Engineer: The target is the co-chaperonin GroES from an uncultured virus, with this sequence: MSQIKFQPLRDWVVFNIPNIEKTDSGIIVPDQAKPSMTSNIVEVLAAGPDCKMVKEGDTVLVHPESPALVINVHSKEYACVNEFQVVGIVE

The starting binder is a nanobody: QVQLQESGGGLVQAGGSLRLSCAASERTFSAFNMGWFRQAPGREREFLAQISSDGDITYYAESVKDRTTISRDNAKNTVYLEMNNLNADDTGIYFCAARLLWGRPRPEAYTYWGQGTQVTVSS

Here is the predicted structure of the unmutated complex.
Amino acid sequence: MSQIKFQPLRDWVVFNIPNIEKTDSGIIVPDQAKPSMTSNIVEVLAAGPDCKMVKEGDTVLVHPESPALVINVHSKEYACVNEFQVVGIVE
Amino acid sequence: QVQLQESGGGLVQAGGSLRLSCAASERTFSAFNMGWFRQAPGREREFLAQISSDGDITYYAESVKDRTTISRDNAKNTVYLEMNNLNADDTGIYFCAARLLWGRPRPEAYTYWGQGTQVTVSS
Repeated sequence: MSQIKFQPLRDWVVFNIPNIEKTDSGIIVPDQAKPSMTSNIVEVLAAGPDCKMVKEGDTVLVHPESPALVINVHSKEYACVNEFQVVGIVE
Repeated sequence: QVQLQESGGGLVQAGGSLRLSCAASERTFSAFNMGWFRQAPGREREFLAQISSDGDITYYAESVKDRTTISRDNAKNTVYLEMNNLNADDTGIYFCAARLLWGRPRPEAYTYWGQGTQVTVSS
């Protein structure tokens, strides 16, 4: 089901690194070249089974003071936070 | 892990300038917003400057904005801090730090920290 072929555990929420540059393969990163940095609105690529509200495909606002981590999965880098650090789901 | 290493600290005369560098060991450096902090003995860690991952946006603490410049060179995975007109209150350990999200420069928002470099200002 997950597009990134990665199932986070607990309540981890995974999203694209907001400022990622294009890869050598030409894979298109989100074209909003840091357009929502101040809002920290991201699309959830995968969500852990303990997430109560956040799920894959949601657009969420992450608290800007969250110390988001970088993870490397299948030679691609992503960001993650715990669901606790998500302020809300944007509809 | 992002590993950050500051350099360029040491003894500086009052009225002089400091130029610090922070090198990152990670090729994803260009994804990070970068900040500089300092800590004087017996005081809390103080924010100095923050620069966006592409270098286009900077933010400075009011107390130092007149004499401080943050810059970055993504080709060299390096962020810089320049500060002029130093005085004894500028003595302390200077840290670079990295965060993925942009916002108020609270220390808790930064995920990765260097070990710091000592700057001592003498009269």

How does it sit?

Analyst: Mostly on its CDR3 loop. Numbering sequentially along each chain, with no antibody scheme, binder Leu100 rests against target Ala68 and Val70, and binder Leu101 against target Asn40, Val62 and Pro64. Binder Arg99, Thr111 and Tyr112 hydrogen-bond to the target backbone, while binder Arg106 forms a salt bridge with target Glu65. CDR1 lies beside target Val70 and Glu77. Every structure and outcome here is a prediction, with no experimental measurement behind it.

Engineer: Taking that as the parent sequence, what does isoleucine in place of binder Leu100 do?

Analyst: The prediction is essentially unchanged. Isoleucine keeps leucine's contacts with target Ala68 and Val70 and adds Pro18, so either hydrophobic shape seems to fit.

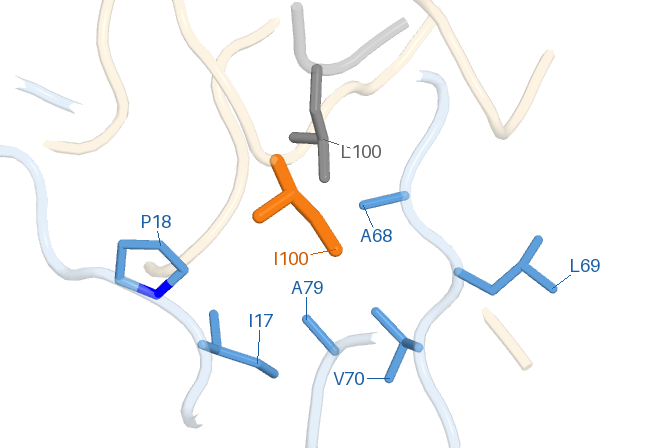
Isoleucine (orange) in place of binder Leu100 (gray), with target residues including Pro18, Ala68 and Val70 in blue. The close-ups each come from a single predicted structure, whose polar contacts are dashed; the text goes by what most predictions agree on, which may be fewer bonds.

Engineer: And asparagine in place of binder Arg106?

Analyst: That candidate comes out level. The short, neutral amide gives up the salt bridge to target Glu65, but the pose shifts and binder Arg104 pairs with that glutamate, which may compensate.

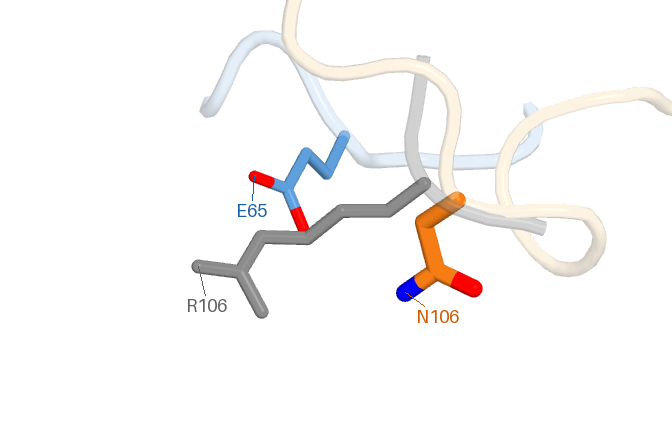
Asparagine in place of binder Arg106, beside target Glu65.

Engineer: What about asparagine in place of binder Asp54, with isoleucine in place of Leu100?

Analyst: Again there is no clear predicted change. Position 54, previously without a steady partner, meets target Glu21, and isoleucine adds target Pro18. The pose moves, bringing binder Ala31 against target Ile17. Extra contact alone is apparently not enough.

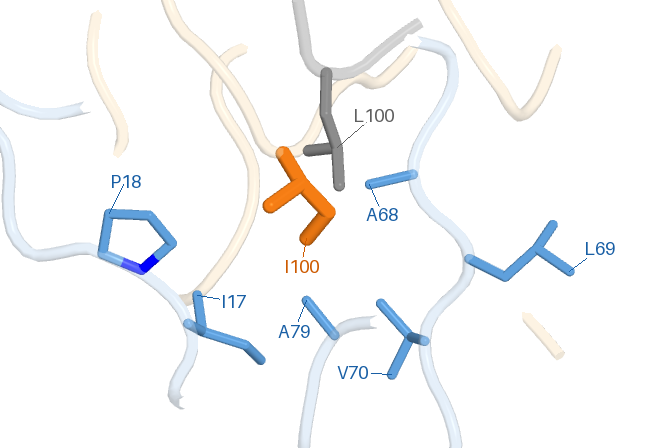
Isoleucine in place of binder Leu100, near target Ile17, Pro18 and Ala68.

Engineer: Phenylalanine in place of binder Leu101?

Analyst: This swap is computed to be favorable and enters the parent sequence. The ring keeps target Asn40, Val62 and Pro64 and also reaches Phe15 and Ser39, probably filling a largely hydrophobic pocket more completely. As the pose adjusts, binder Ala31 meets target Ile20, binder Arg104 pairs with target Glu65, and binder Leu100 trades target Val70 for Pro18. A backbone hydrogen bond between binder Trp102 and target Asn40 is lost.

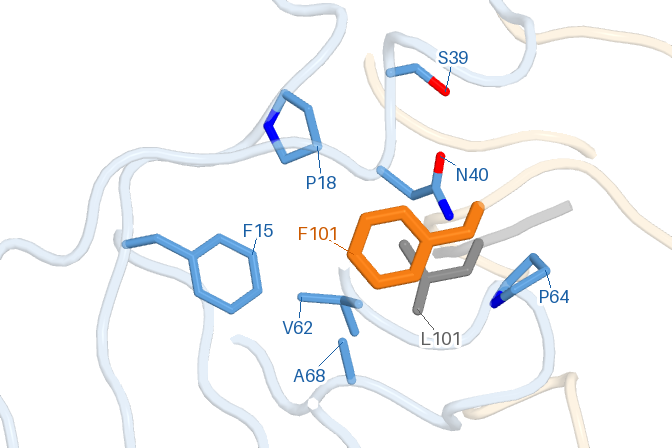
Phenylalanine in place of binder Leu101, among target Phe15, Ser39, Asn40, Val62 and Pro64.

Engineer: How about leucine in place of binder Asn33, plus lysine in place of Arg106?

Analyst: The pair comes out behind in the prediction. Position 33 has no steady target contact either way, and lysine preserves the salt bridge to target Glu65. Binder Leu100 loses target Pro18, but the contacts don't show which swap is responsible.

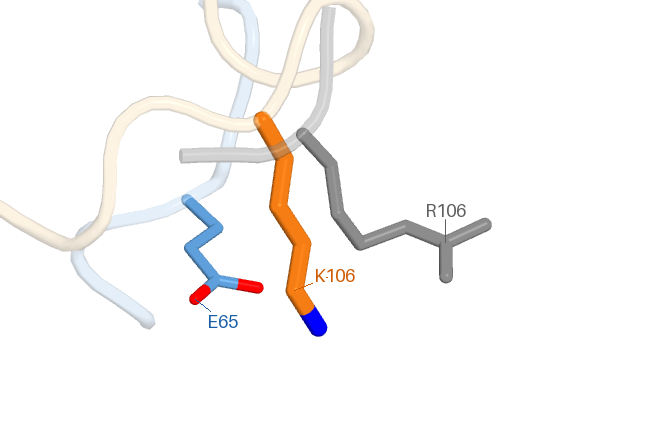
Lysine in place of binder Arg106, beside target Glu65.

Engineer: Arginine in place of binder Ser52?

Analyst: It makes little predicted difference. Serine has no steady partner, and the longer arginine only grazes target Ile20, Pro35 and Ser36. Binder Thr28 and Ala31 ease away from target Glu77 and Ile20, respectively, at no evident cost.

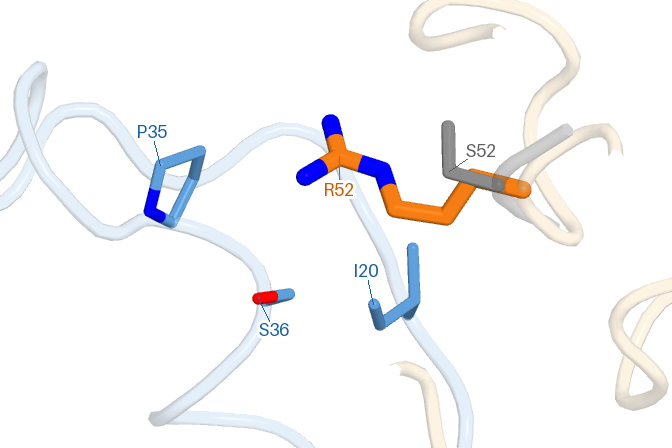
Arginine in place of binder Ser52, near target Ile20, Pro35 and Ser36.

Engineer: What happens with isoleucine in place of binder Phe101 and tyrosine in place of Thr111?

Analyst: That candidate is computed to be strongly unfavorable. Isoleucine retains only target Val62 and Pro64. Tyrosine lies against target Pro67 and Leu69, without threonine's hydrogen bonds to the backbone of target Pro67 and Ala68. The pose shifts too. An underfilled pocket, extra bulk at 111, or both could be responsible.

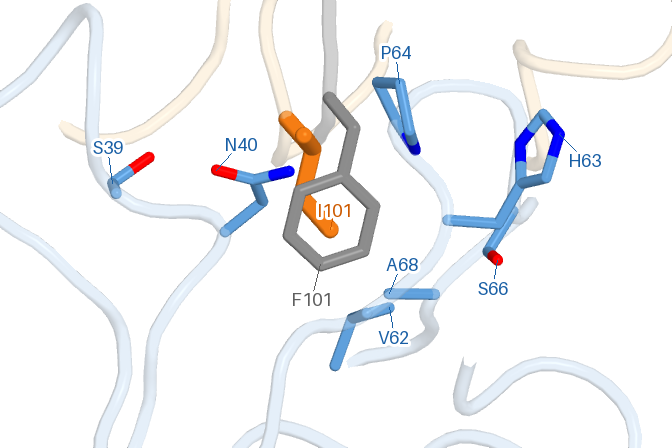
Isoleucine in place of binder Phe101, near target Asn40, Val62 and Pro64.

Engineer: Glycine in place of binder Ser30, with valine in place of Ile57?

Analyst: The prediction stays about even. Position 30 still only brushes target Asn19, and position 57 has no steady partner, so trimming them probably removes little that matters.

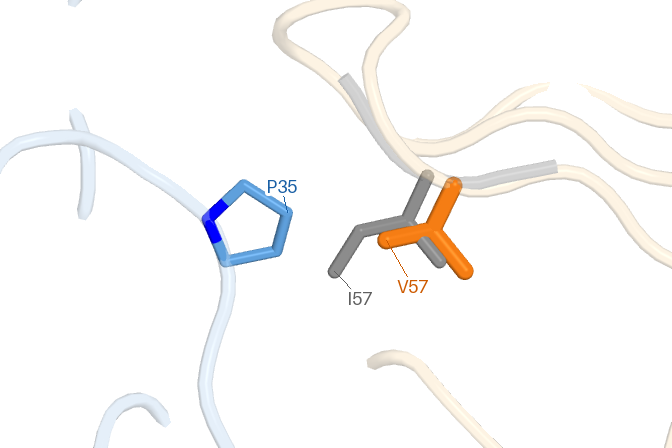
Valine in place of binder Ile57, with target Pro35.

Engineer: And asparagine in place of binder Ser30, with leucine in place of Ile57?

Analyst: Also level. Asparagine skims target Asn19 as serine does, and leucine gains just a glancing contact with target Ser36. Both positions look peripheral.

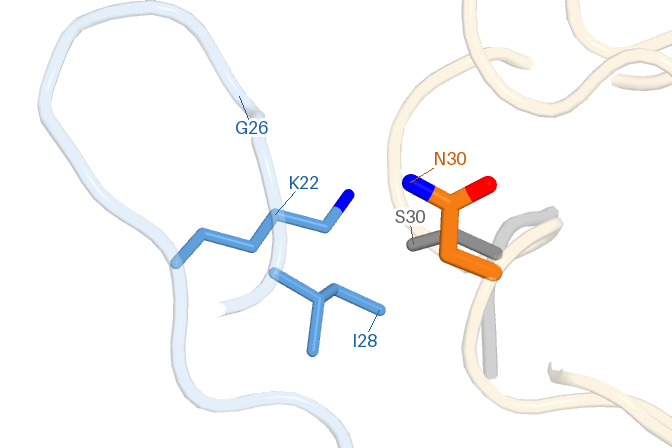
Asparagine in place of binder Ser30, with target Lys22, Gly26 and Ile28.

Engineer: Methionine in place of binder Ser52?

Analyst: It is computed to be neutral, leaving the parent sequence as it is. Methionine reaches target Ser36, which serine doesn't, while binder Ala31 loses target Ile20. These changes may cancel, or both may be minor.

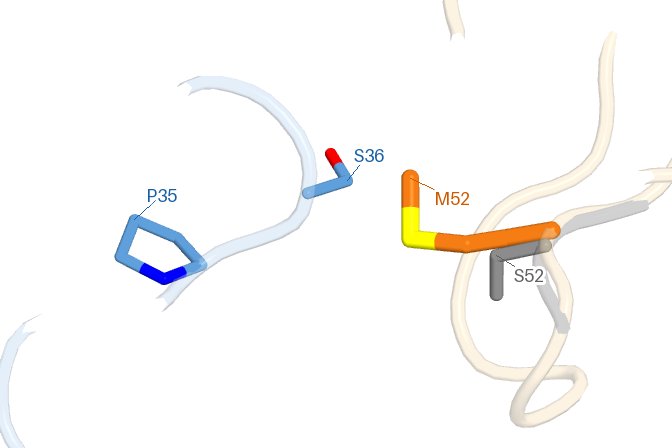
Methionine in place of binder Ser52, near target Pro35 and Ser36.

Engineer: What about tryptophan in place of binder Phe32 and methionine in place of Arg99?

Analyst: They come out far behind in the prediction. Tryptophan stays against target Val70, but methionine cannot reproduce arginine's hydrogen bond to the backbone of target Pro64. Binder Phe101 also loses that proline, and binder Tyr112 its bond to target Val70, although new hydrogen bonds form to target Glu65 and Glu77. Losing the arginine may unseat CDR3, but the larger ring could contribute too.

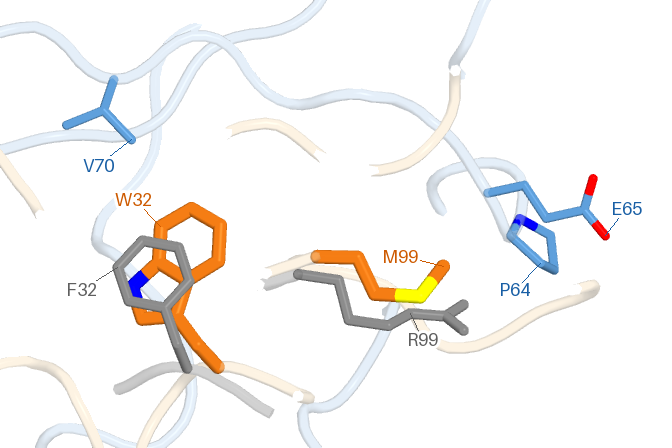
Tryptophan in place of binder Phe32 and methionine in place of Arg99, with target Pro64, Glu65 and Val70.

Engineer: Alanine in place of binder Thr111?

Analyst: This candidate comes out ahead in the prediction and becomes the parent sequence. Threonine's hydrogen bonds to the backbone of target Pro67 and Ala68 give way to a methyl group resting on that proline, and binder Phe101 now reaches target Ala68. Perhaps the smaller residue lets the loop settle closer. Hydrogen bonds can also yield little net gain when they merely replace bonds to water.

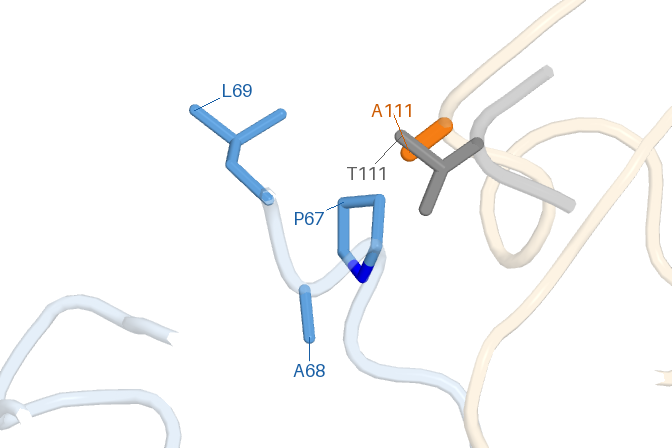
Alanine in place of binder Thr111, beside target Pro67, Ala68 and Leu69.

Engineer: Isoleucine in place of binder Ser53, together with proline in place of Phe101?

Analyst: The combination is computed to be highly unfavorable. No reliable pose emerges, so its contacts can't be read. Ser53 has no steady partner in the parent sequence, whereas proline removes the pocket-filling ring and constrains the backbone. That makes proline the likelier cause, though it isn't isolated.

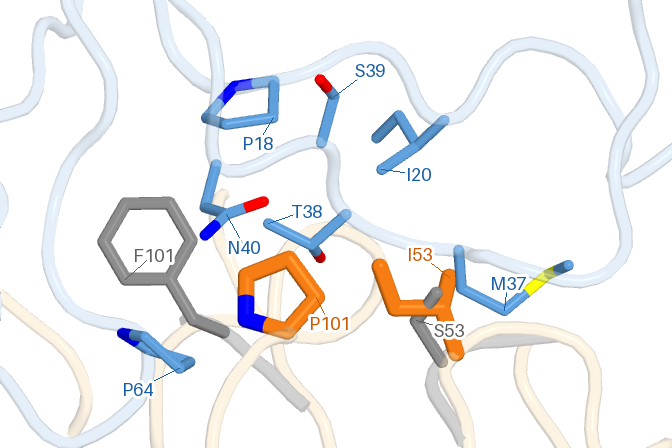
Proline in place of binder Phe101 and isoleucine in place of Ser53, laid onto the parent sequence's pose near target Ile20, Asn40 and Pro64.

Engineer: How does valine in place of binder Thr28 fare with isoleucine in place of Leu100?

Analyst: Together they are computed to be favorable, and both join the parent sequence. Threonine only grazes target Ile17 and Glu77, while valine, with a methyl replacing the hydroxyl, nestles against them. Isoleucine keeps target Pro18 and Ala68. Its earlier neutrality hints that valine matters more, but that comparison involves a different parent sequence, so the credit stays with the pair.

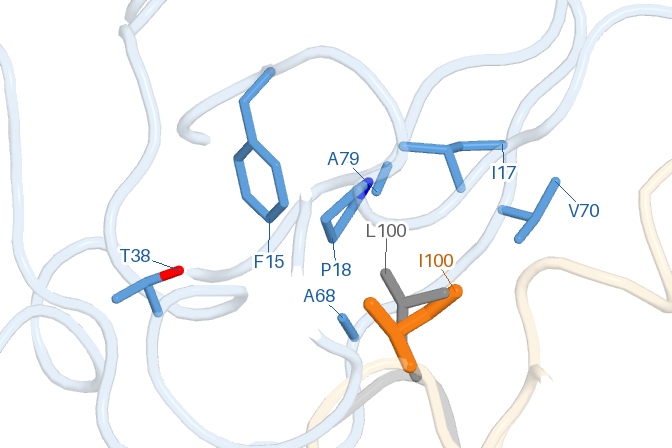
Isoleucine in place of binder Leu100, near target Ile17, Pro18 and Ala68.

Engineer: Tryptophan in place of binder Phe32, with isoleucine in place of Tyr112?

Analyst: In the prediction, this one falls far behind. Tryptophan keeps target Val70, but isoleucine loses tyrosine's contact with target Leu69 and its hydrogen bond to the target Val70 backbone. The pose shifts, separating binder Val28 from target Ile17 and binder Phe101 from target Ala68. The missing tyrosine is a plausible cause, yet both candidates carrying this tryptophan fare badly, so it remains suspect.

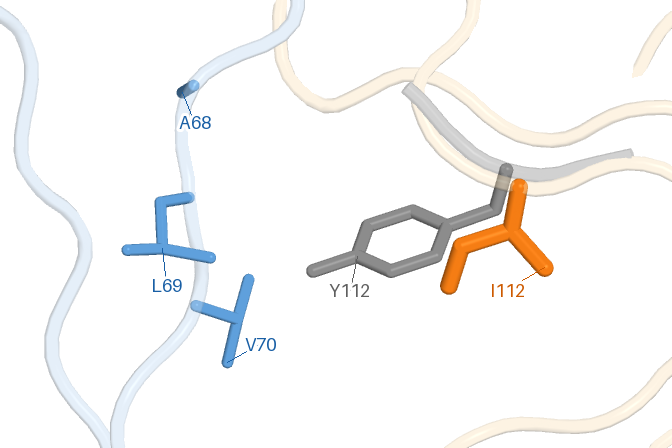
Isoleucine in place of binder Tyr112, beside target Ala68, Leu69 and Val70.

Engineer: And isoleucine in place of binder Phe101 by itself?

Analyst: It is computed to be unfavorable. Isoleucine holds target Asn40, Val62 and Pro64 but lets go of Phe15, Ser39 and Ala68, while binder Ile100 picks up target Val70. Hydrophobicity without the ring's reach seems insufficient here.

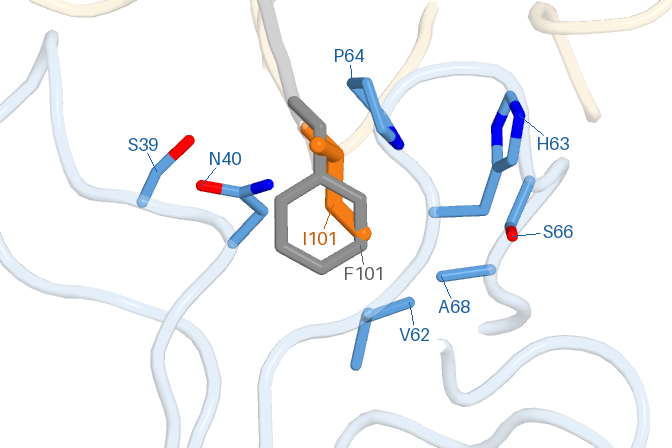
Isoleucine in place of binder Phe101, among target Ser39, Asn40, Val62, Pro64 and Ala68.

Engineer: What about proline in place of binder Ala31 and leucine in place of Phe101?

Analyst: That candidate comes out behind by a wide predicted margin. Leucine loses target Phe15 and Ser39, and position 31 moves from target Ile20 to Ile17. In the shifted pose, binder Val28 leaves target Ile17 and binder Tyr112 leaves target Leu69. This fits the earlier preference for phenylalanine over leucine, though proline may also disturb CDR1.

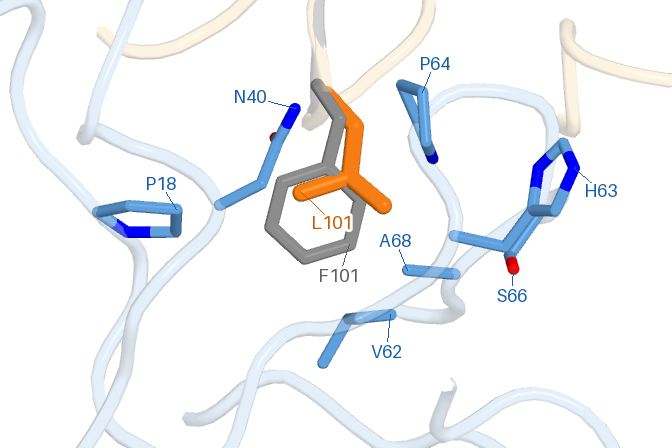
Leucine in place of binder Phe101, with the old binder laid onto the new pose near target Asn40, Val62 and Pro64.

Engineer: Glutamine in place of binder Ile100?

Analyst: The swap is computed to be sharply unfavorable. Glutamine keeps target Pro18 and Ala68 and adds contact and a backbone hydrogen bond with target Thr38, so the contacts alone don't explain it. Burying a polar amide among mostly nonpolar neighbors probably costs more than that bond returns.

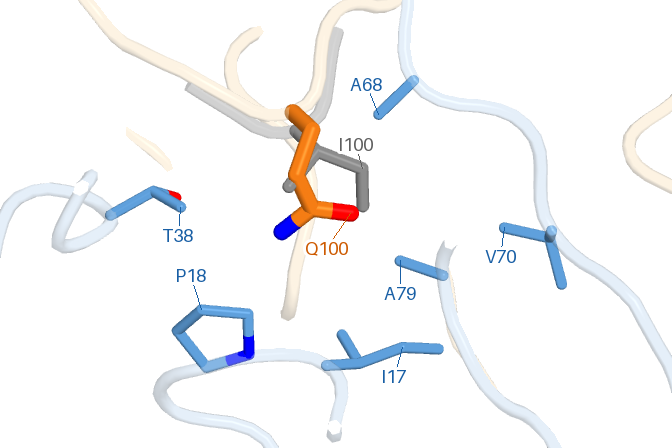
Glutamine in place of binder Ile100, near target Pro18, Thr38 and Ala68.

Engineer: Asparagine in place of binder Arg27?

Analyst: The prediction hardly moves, and arginine stays. Its salt bridge with target Glu77 dwindles to a faint touch, suggesting that this charge pair contributes little.

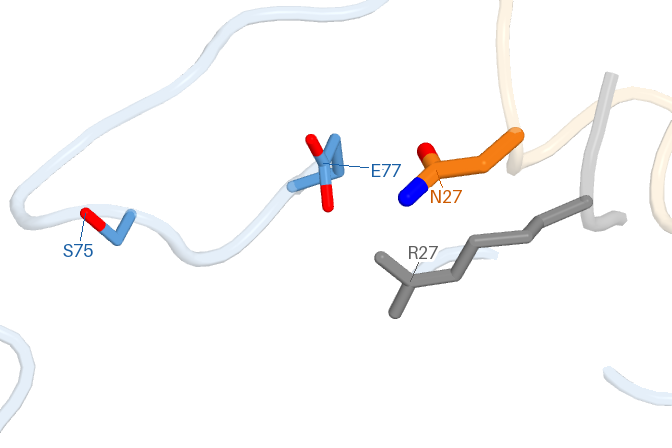
Asparagine in place of binder Arg27, near target Ser75 and Glu77.

Engineer: Which design is best overall?

Analyst: The binder with valine in place of Thr28, isoleucine in place of Leu100, phenylalanine in place of Leu101 and alanine in place of Thr111. It comes out far ahead of the start in the prediction, with a confidently modelled interface. Its sequence is: QVQLQESGGGLVQAGGSLRLSCAASERVFSAFNMGWFRQAPGREREFLAQISSDGDITYYAESVKDRTTISRDNAKNTVYLEMNNLNADDTGIYFCAARIFWGRPRPEAYAYWGQGTQVTVSS

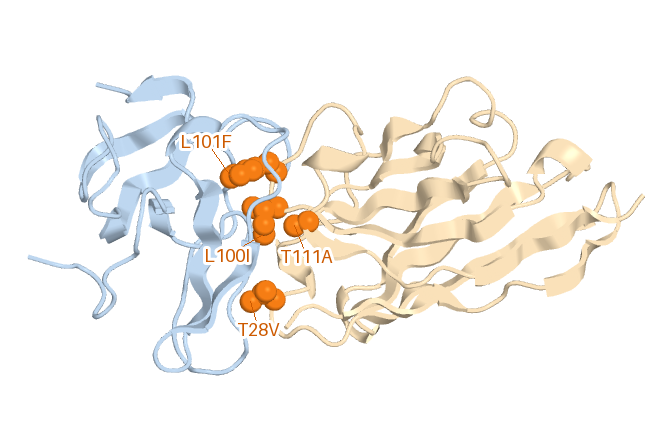
The whole final complex, with the target pale blue, the binder pale orange and side chains that differ from the start as orange spheres.

Engineer: So what does this target want from a binder?

Analyst: The predictions favor a close-fitting, hydrophobic CDR3. Binder position 101 does best with phenylalanine, which reaches target Phe15 and Ser39 as well as Val62 and Pro64. Binder position 100 suits isoleucine or leucine against target Pro18 and Ala68, and 111 suits a small alanine against target Pro67. In CDR1, valine at 28 beside target Ile17 is favored in combination with binder Ile100.

Binder Arg99 and Tyr112, which hydrogen-bond to the target backbone, look worth keeping along with Phe32, although that evidence comes only from paired swaps. A positive partner for target Glu65 may help, and either binder Arg104 or Arg106 can supply it. Binder positions 27, 30, 52, 54 and 57 tolerate the swaps tried, without predicted gain.

The predictions argue against losing the binder's ring at 101 or putting a polar amide at 100 and, less certainly, against tryptophan at 32, proline at 31 or bulk at 111. They appear to reward matching shape and polarity at the center of the site more than adding contacts at its edge.